Edits to a minibinder against a DUF2097 domain-containing protein

The target is a DUF2097 domain-containing protein from Methanobacteriales.

Target sequence: MHIIQWKVISLKKENRIATCEELCRYIKEEVKPGDTVRLSLGRVYIPGKVVTNNAGVLQIKIDSDMIKGLTTIDVEKLKEYLIELEHECEGGVCLIEAVDE

Starting binder sequence: SQEERHRRELEEIKELAERAQEAESPEERKRLFSEFVEKAAEAVEDMPEEQAEKVAFYLIFFLSQPDPDEEVEERSREVYKKYKGRIREALRQQ

Structure prediction before any mutation:
């Protein structure tokens, strides 16, 4: 009897380029509770697991020694500083870079 | 030493940030944030890059909070702009 091969769901890394406005909109619309994100604002990173997302006001469990526990972040206040988003969801990882036009 | 001074300053900044997060009243939070921002203004220019990065992390975190005091928010943006300029210059040299 030949082995039924398990379908391995591999993480697919997708790269996208967006404006800061489009990146902010992506966070508001596509980031779901349970997803893992890393916001890049130059040399500053905010990594964490999203608990809630109310139109870009995130409750997020930050994965950092600097800030512990559940906190709230308003992405709209960070929009002009956003350089990159790494978004882990079911099915893969998206990397979205913000550029000026 | 200068390294010892920077380490003490970083610890003071971290303690201010933590106290501000835990403050029970808006008045106490504003006072702690104001003190933090003024120390951060010196630190982002004076500290070694790795330490300044940690200070900038707290600064961005506070900028992202709902309902910040407008005066503290404006000052925080000025300080972060200085940090961005420093980083931009460092990247040009690579």
């Amino acid at each position: 009897m030949h082995i039924i091969q398990w379908k391995v769901i591999s993480l697919k890394k997708e790269n996208r380029i967006a404006t800061c406005e489009e990146l902010c909109r992506y966070i508001k619309e596509e980031v779901k509770p349970g997803d893992t994100v890393r916001l890049s604002l130059g040399r500053v990173y905010i990594p964490g697991k999203v608990v809630t997302n109310n139109a870009g006001v995130l409750q997020i469990k930050i994965d950092s020694d600097m800030i512990k526990g559940l906190t709230t972040i308003d992405v709209e206040k960070l929009k002009e500083y956003l350089i990159e988003l790494e978004h882990e969801c079911e099915g893969g990882v998206c990397l979205i870079e913000a550029v000026d036009e | 030493s200068q390294e010892e001074r920077h380490r003490r300053e970083l610890e003071e900044i971290k303690e201010l940030a933590e106290r501000a997060q835990e403050a029970e009243s808006p008045e106490e939070r504003k006072r702690l944030f104001s003190e933090f921002v003024e120390k951060a203004a010196e630190a982002v220019e004076d500290m070694p890059e790795e330490q300044a990065e940690k200070v900038a992390f707290y600064l961005i975190f506070f900028l992202s909070q709902p309902d910040p005091d407008e005066e503290v928010e404006e000052r925080s943006r000025e300080v972060y702009k200085k940090y961005k300029g420093r980083i931009r210059e460092a990247l040009r040299q690579q």

All structures and binding effects described here are computed predictions, not measurements.

The S64->G variant looks like neither a better nor a worse binder in the predictions than the starting design, which remains the reference. In the binder's third helix, S64 rests against target I73 and L78 and forms a backbone-to-backbone hydrogen bond with target D74. Glycine gives up the packing but keeps the bond, suggesting that the side chain is dispensable.

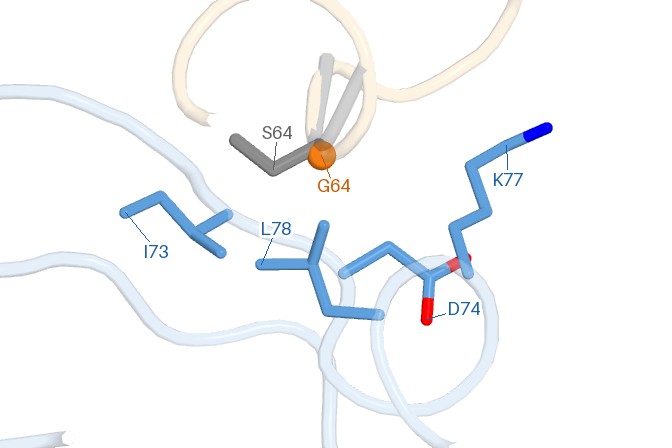
S64->G near target I73, D74 and L78, with the old side chain gray, the new residue orange and target residues blue. The close-ups each come from a single predicted structure, whose polar contacts are dashed; only those that persist from model to model count as bonds in the text.

With F61->L, also in the third helix, the binder is a stronger predicted hit and becomes the reference. Phenylalanine contacts target I62, I67 and T71, whereas leucine keeps only the isoleucines. A smaller, aliphatic side chain may fit these branched hydrophobic residues more comfortably, though the contacts alone do not explain the gain.

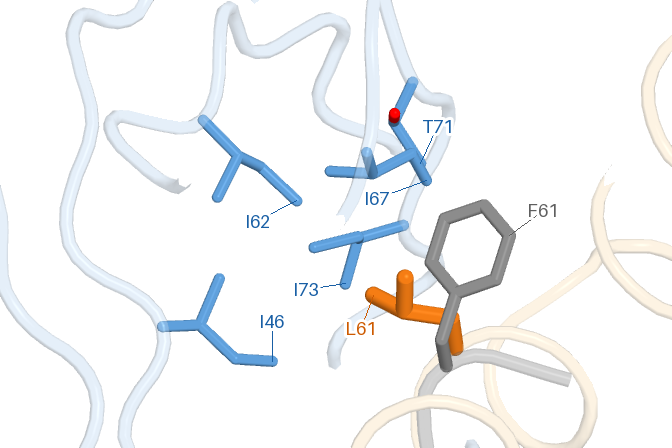
F61->L among target I46, I62, I67, T71 and I73.

Given F57->M, the binder is expected to bind far less readily than the reference. The ring of F57 lies against target V44, M66 and I67. Methionine reaches the target's S64 but leaves M66, and binder I60 parts from target V44. Neighbors gain some packing, yet this hydrophobic surface seems to prefer a broad, rigid ring to a flexible chain.

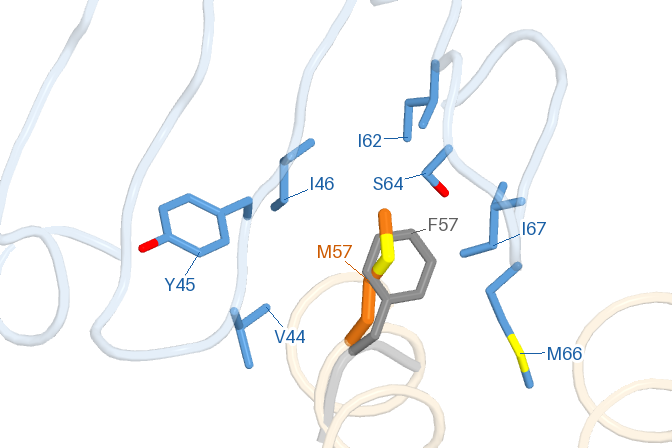
F57->M beside target V44, S64, M66 and I67.

Modeling suggests that, upon E73->K in the fourth helix, the binder loses affinity. A salt bridge to target K77 gives way to positive charges side by side, and their repulsion is the likely cost. Binder R77 also loses its hydrogen bonds to target Y81 and the backbone of target K77.

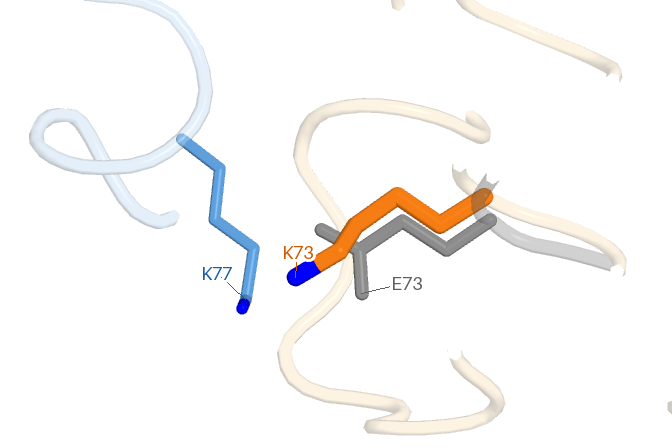
E73->K opposite target K77.

Against the reference, S64->Y is computed to be far worse. The variant cannot be placed reliably on the target, so its contacts are unknown. The bulky ring probably finds no room where serine meets target I73 and L78 and the backbone approaches target D74.

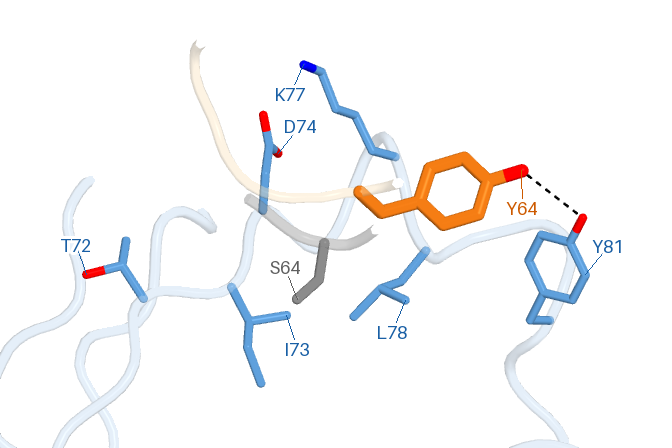
S64->Y with target I73, D74, L78 and Y81.

Consider P66->T, which greatly worsens predicted binding. In the loop after the binder's third helix, proline leans on target T72, while threonine only grazes target K77. The backbone bond from binder S64 to target D74 disappears, as does some packing by binder I60 and L61. Proline's rigidity may hold this whole stretch in register.

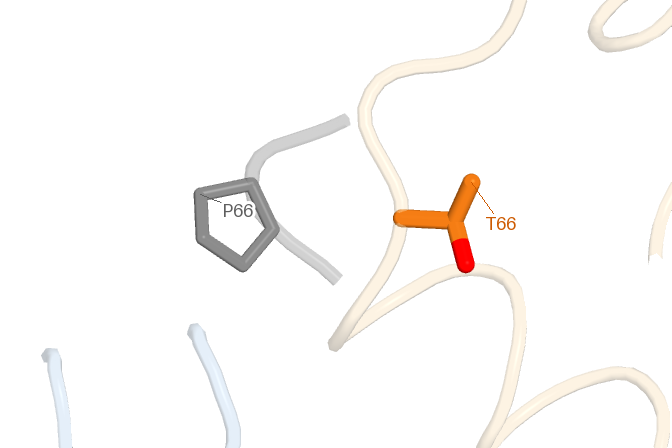
P66->T, with the old binder laid onto the new pose and no target residue near enough to draw.

The A56->V variant looks like a worse binder than the reference in the model. This third-helix alanine scarcely reaches target V44; valine packs against it, and binder L61 gains contact with target I73. Added contact does not explain a loss, but β-branched valine generally suits a helix less well than alanine.

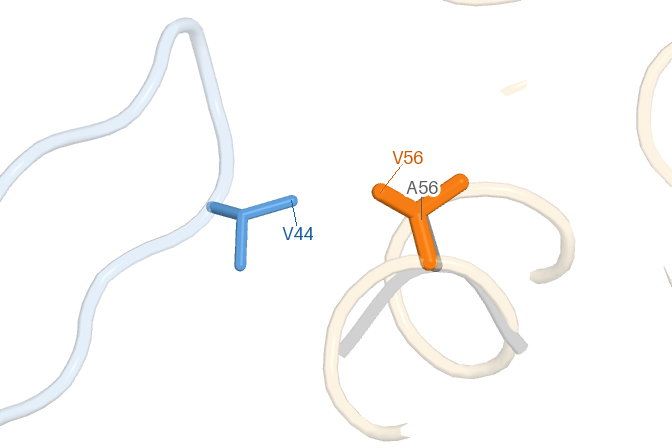
A56->V next to target V44.

With Q21->W in the first helix, the binder is a predicted hit comparable to the reference. Tryptophan keeps glutamine's contact with target I67 and extends to target T71. The extra hydrophobic surface brings no evident benefit, and Q21 stays.

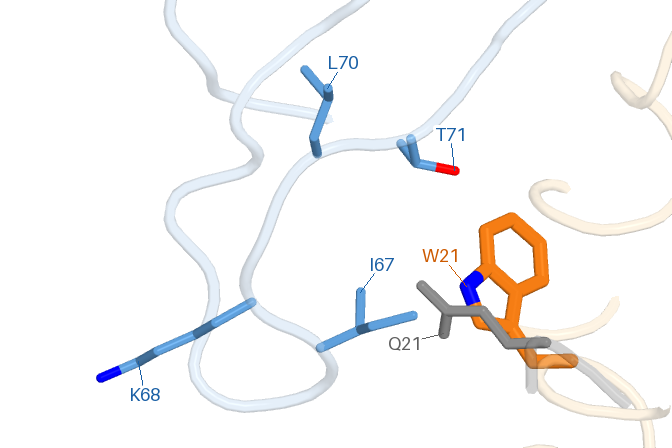
Q21->W near target I67, K68, L70 and T71.

Carrying Y83->Q, the binder is expected to engage the target less readily. This fourth-helix tyrosine brushes target R43 and V44, glutamine only R43, and binder R77 loses its hydrogen bond to the backbone of target K77. With direct contact so light, the ring may serve mainly to support the binder's own helices.

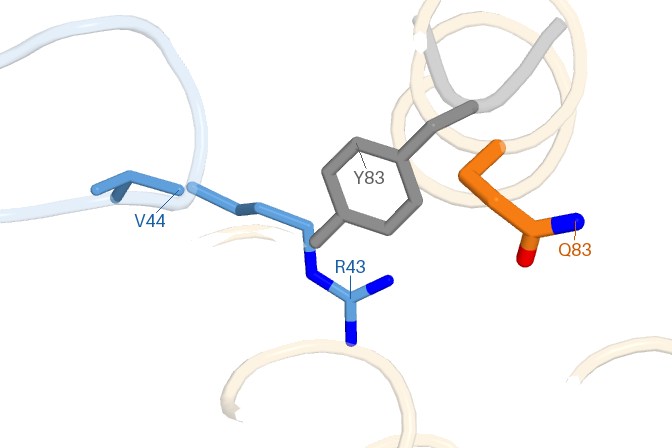
Y83->Q beside target R43 and V44.

Modeling suggests that Y58->F, in the third helix, costs the binder affinity. Both rings rest on target M66, but only tyrosine has a hydroxyl to hydrogen-bond with that residue's backbone. Binder L61 also slips off target I62. The hydroxyl appears to be a useful polar anchor beside the hydrophobic contacts.

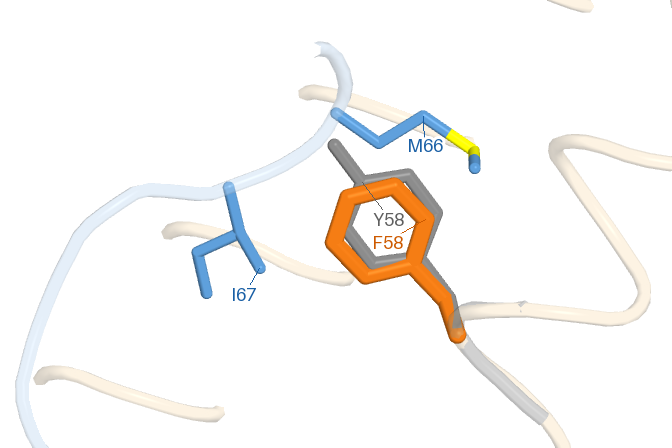
Y58->F against target M66 and I67.

Relative to the reference, S64->H is computed to be far worse. As with tyrosine, no dependable bound arrangement emerges. Together these variants suggest that the space serine occupies against target I73 and L78 cannot take a ring, even a smaller, polar one.

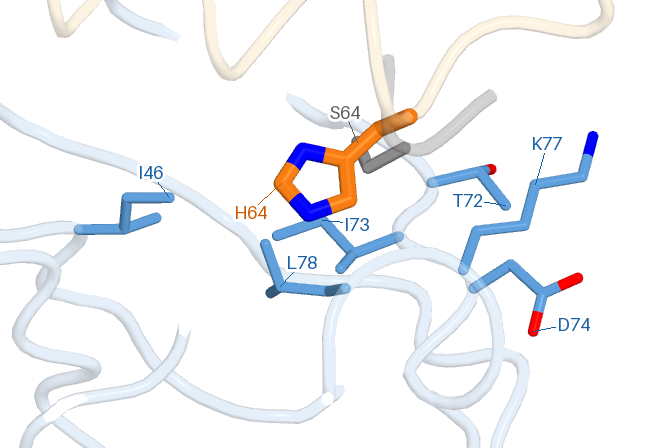
S64->H with target I73, D74, K77 and L78.

Consider S64->G again, now alongside L61: it improves predicted binding and joins the reference. The backbone bond to target D74 persists, while serine's packing on target I73 and L78 goes, as does the hydrogen bond from binder Q65 to the backbone of target T72. Glycine may ease the close approach of the backbones. Since the same edit is neutral alongside F61, its value appears to depend on that neighbor.

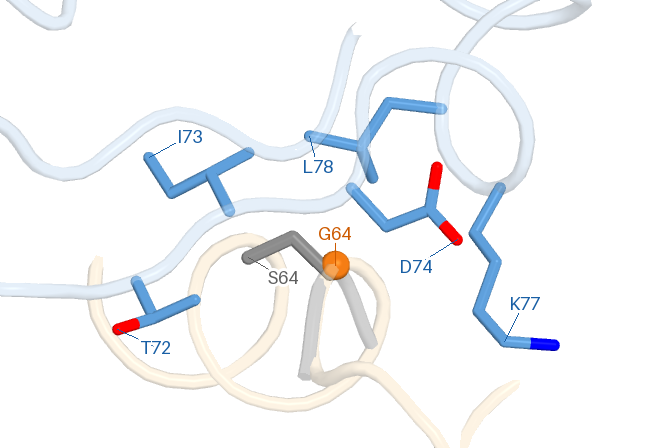
S64->G near target T72, I73, D74 and L78.

The L63->S variant looks like a far worse binder than the new reference in the predictions. This third-helix leucine only skims target K77, L78 and Y81, and serine no longer reaches Y81. Other binder residues actually gain contacts, so the size of the loss is unexplained. Leucine may stabilize the helix or shield the interface edge from water.

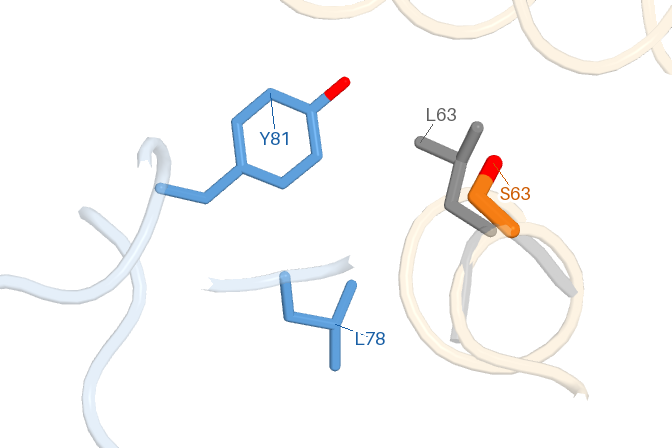
L63->S beside target L78 and Y81.

With E18->Q in the first helix, the binder is a stronger predicted hit and takes over as the reference. Glutamate hardly meets target M66, whereas glutamine lies against target K68 and hydrogen-bonds to its backbone. Binder Q21 gains packing and a hydrogen bond with target T71, and binder Y58 gains contact with target I67. A neutral amide can donate hydrogen bonds and is easier to bury than a carboxylate, which may let this helix settle against the target loop.

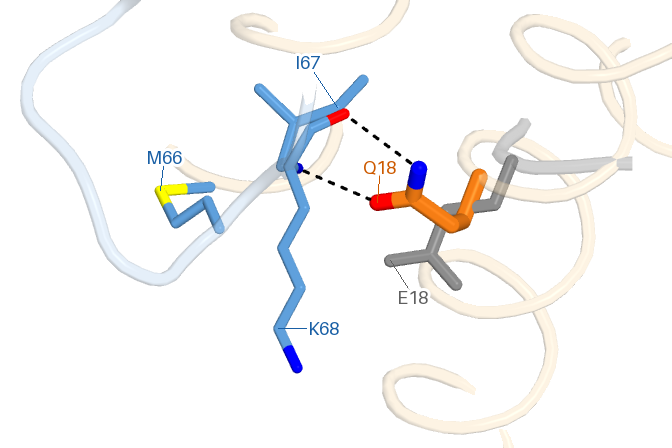
E18->Q near target M66, I67 and K68.

Given K14->R, the binder is expected to bind as before, and the reference is unchanged. This first-helix lysine has no lasting contact with the target, and arginine merely grazes target M66, while binder Y58 loses touch with target I67. Keeping the charge at a peripheral site seems to change little.

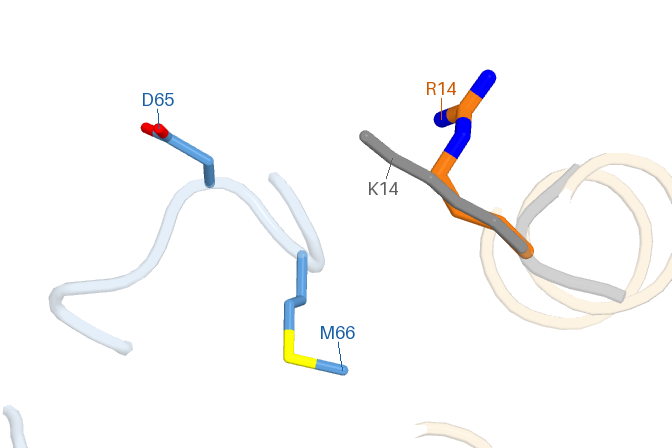
K14->R near target D65 and M66.

Modeling suggests that, upon Y58->W, the binder loses a great deal of affinity. Tryptophan still covers target M66 and I67 but, like phenylalanine, lacks the bond to the M66 backbone. Binder Q18 also lets go of target K68, and binder Q21 of target I67, so the larger ring may additionally displace the first helix.

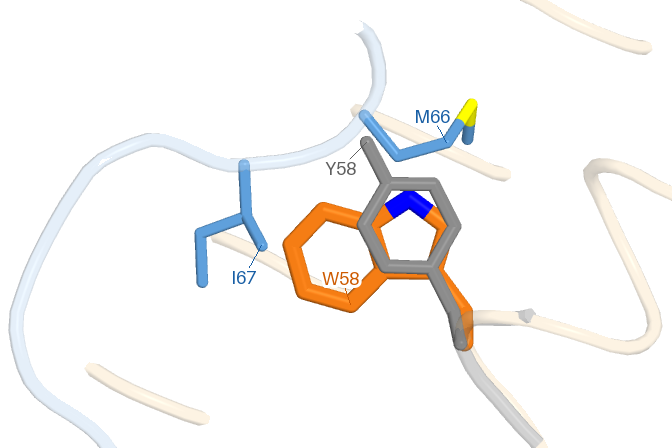
Y58->W against target M66 and I67.

The best design overall carries F61->L, S64->G and E18->Q. Its interface is modeled with confidence, and it is predicted to bind far better than the starting design.

Final binder sequence: SQEERHRRELEEIKELAQRAQEAESPEERKRLFSEFVEKAAEAVEDMPEEQAEKVAFYLILFLGQPDPDEEVEERSREVYKKYKGRIREALRQQ

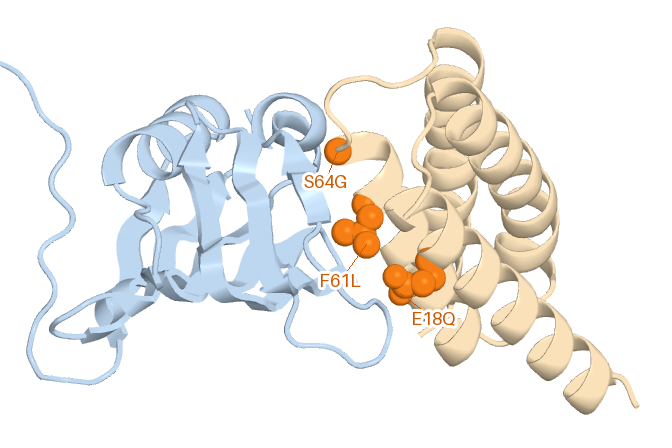
The whole final complex, with the target pale blue, the binder pale orange and the side chains that differ from the start as orange spheres.

The predictions favor a binder whose third helix covers the hydrophobic surface around target V44, I62, M66 and I67. They prefer phenylalanine to methionine at binder position 57, leucine to phenylalanine at 61, and tyrosine at 58, where the hydroxyl reaches the target backbone. Position 64 should be tiny, ideally glycine when paired with L61, so that its backbone can meet target D74, with proline following at 66.

Around this center, the predictions favor glutamine at binder position 18 for the backbone of target K68, and glutamate at 73 opposite target K77. Binder A56, L63 and Y83 are worth keeping despite their light contacts. The changes to avoid are a ring at 64, a positive charge at 73, loss of the hydroxyl at 58, and bulk added merely to touch more of the target.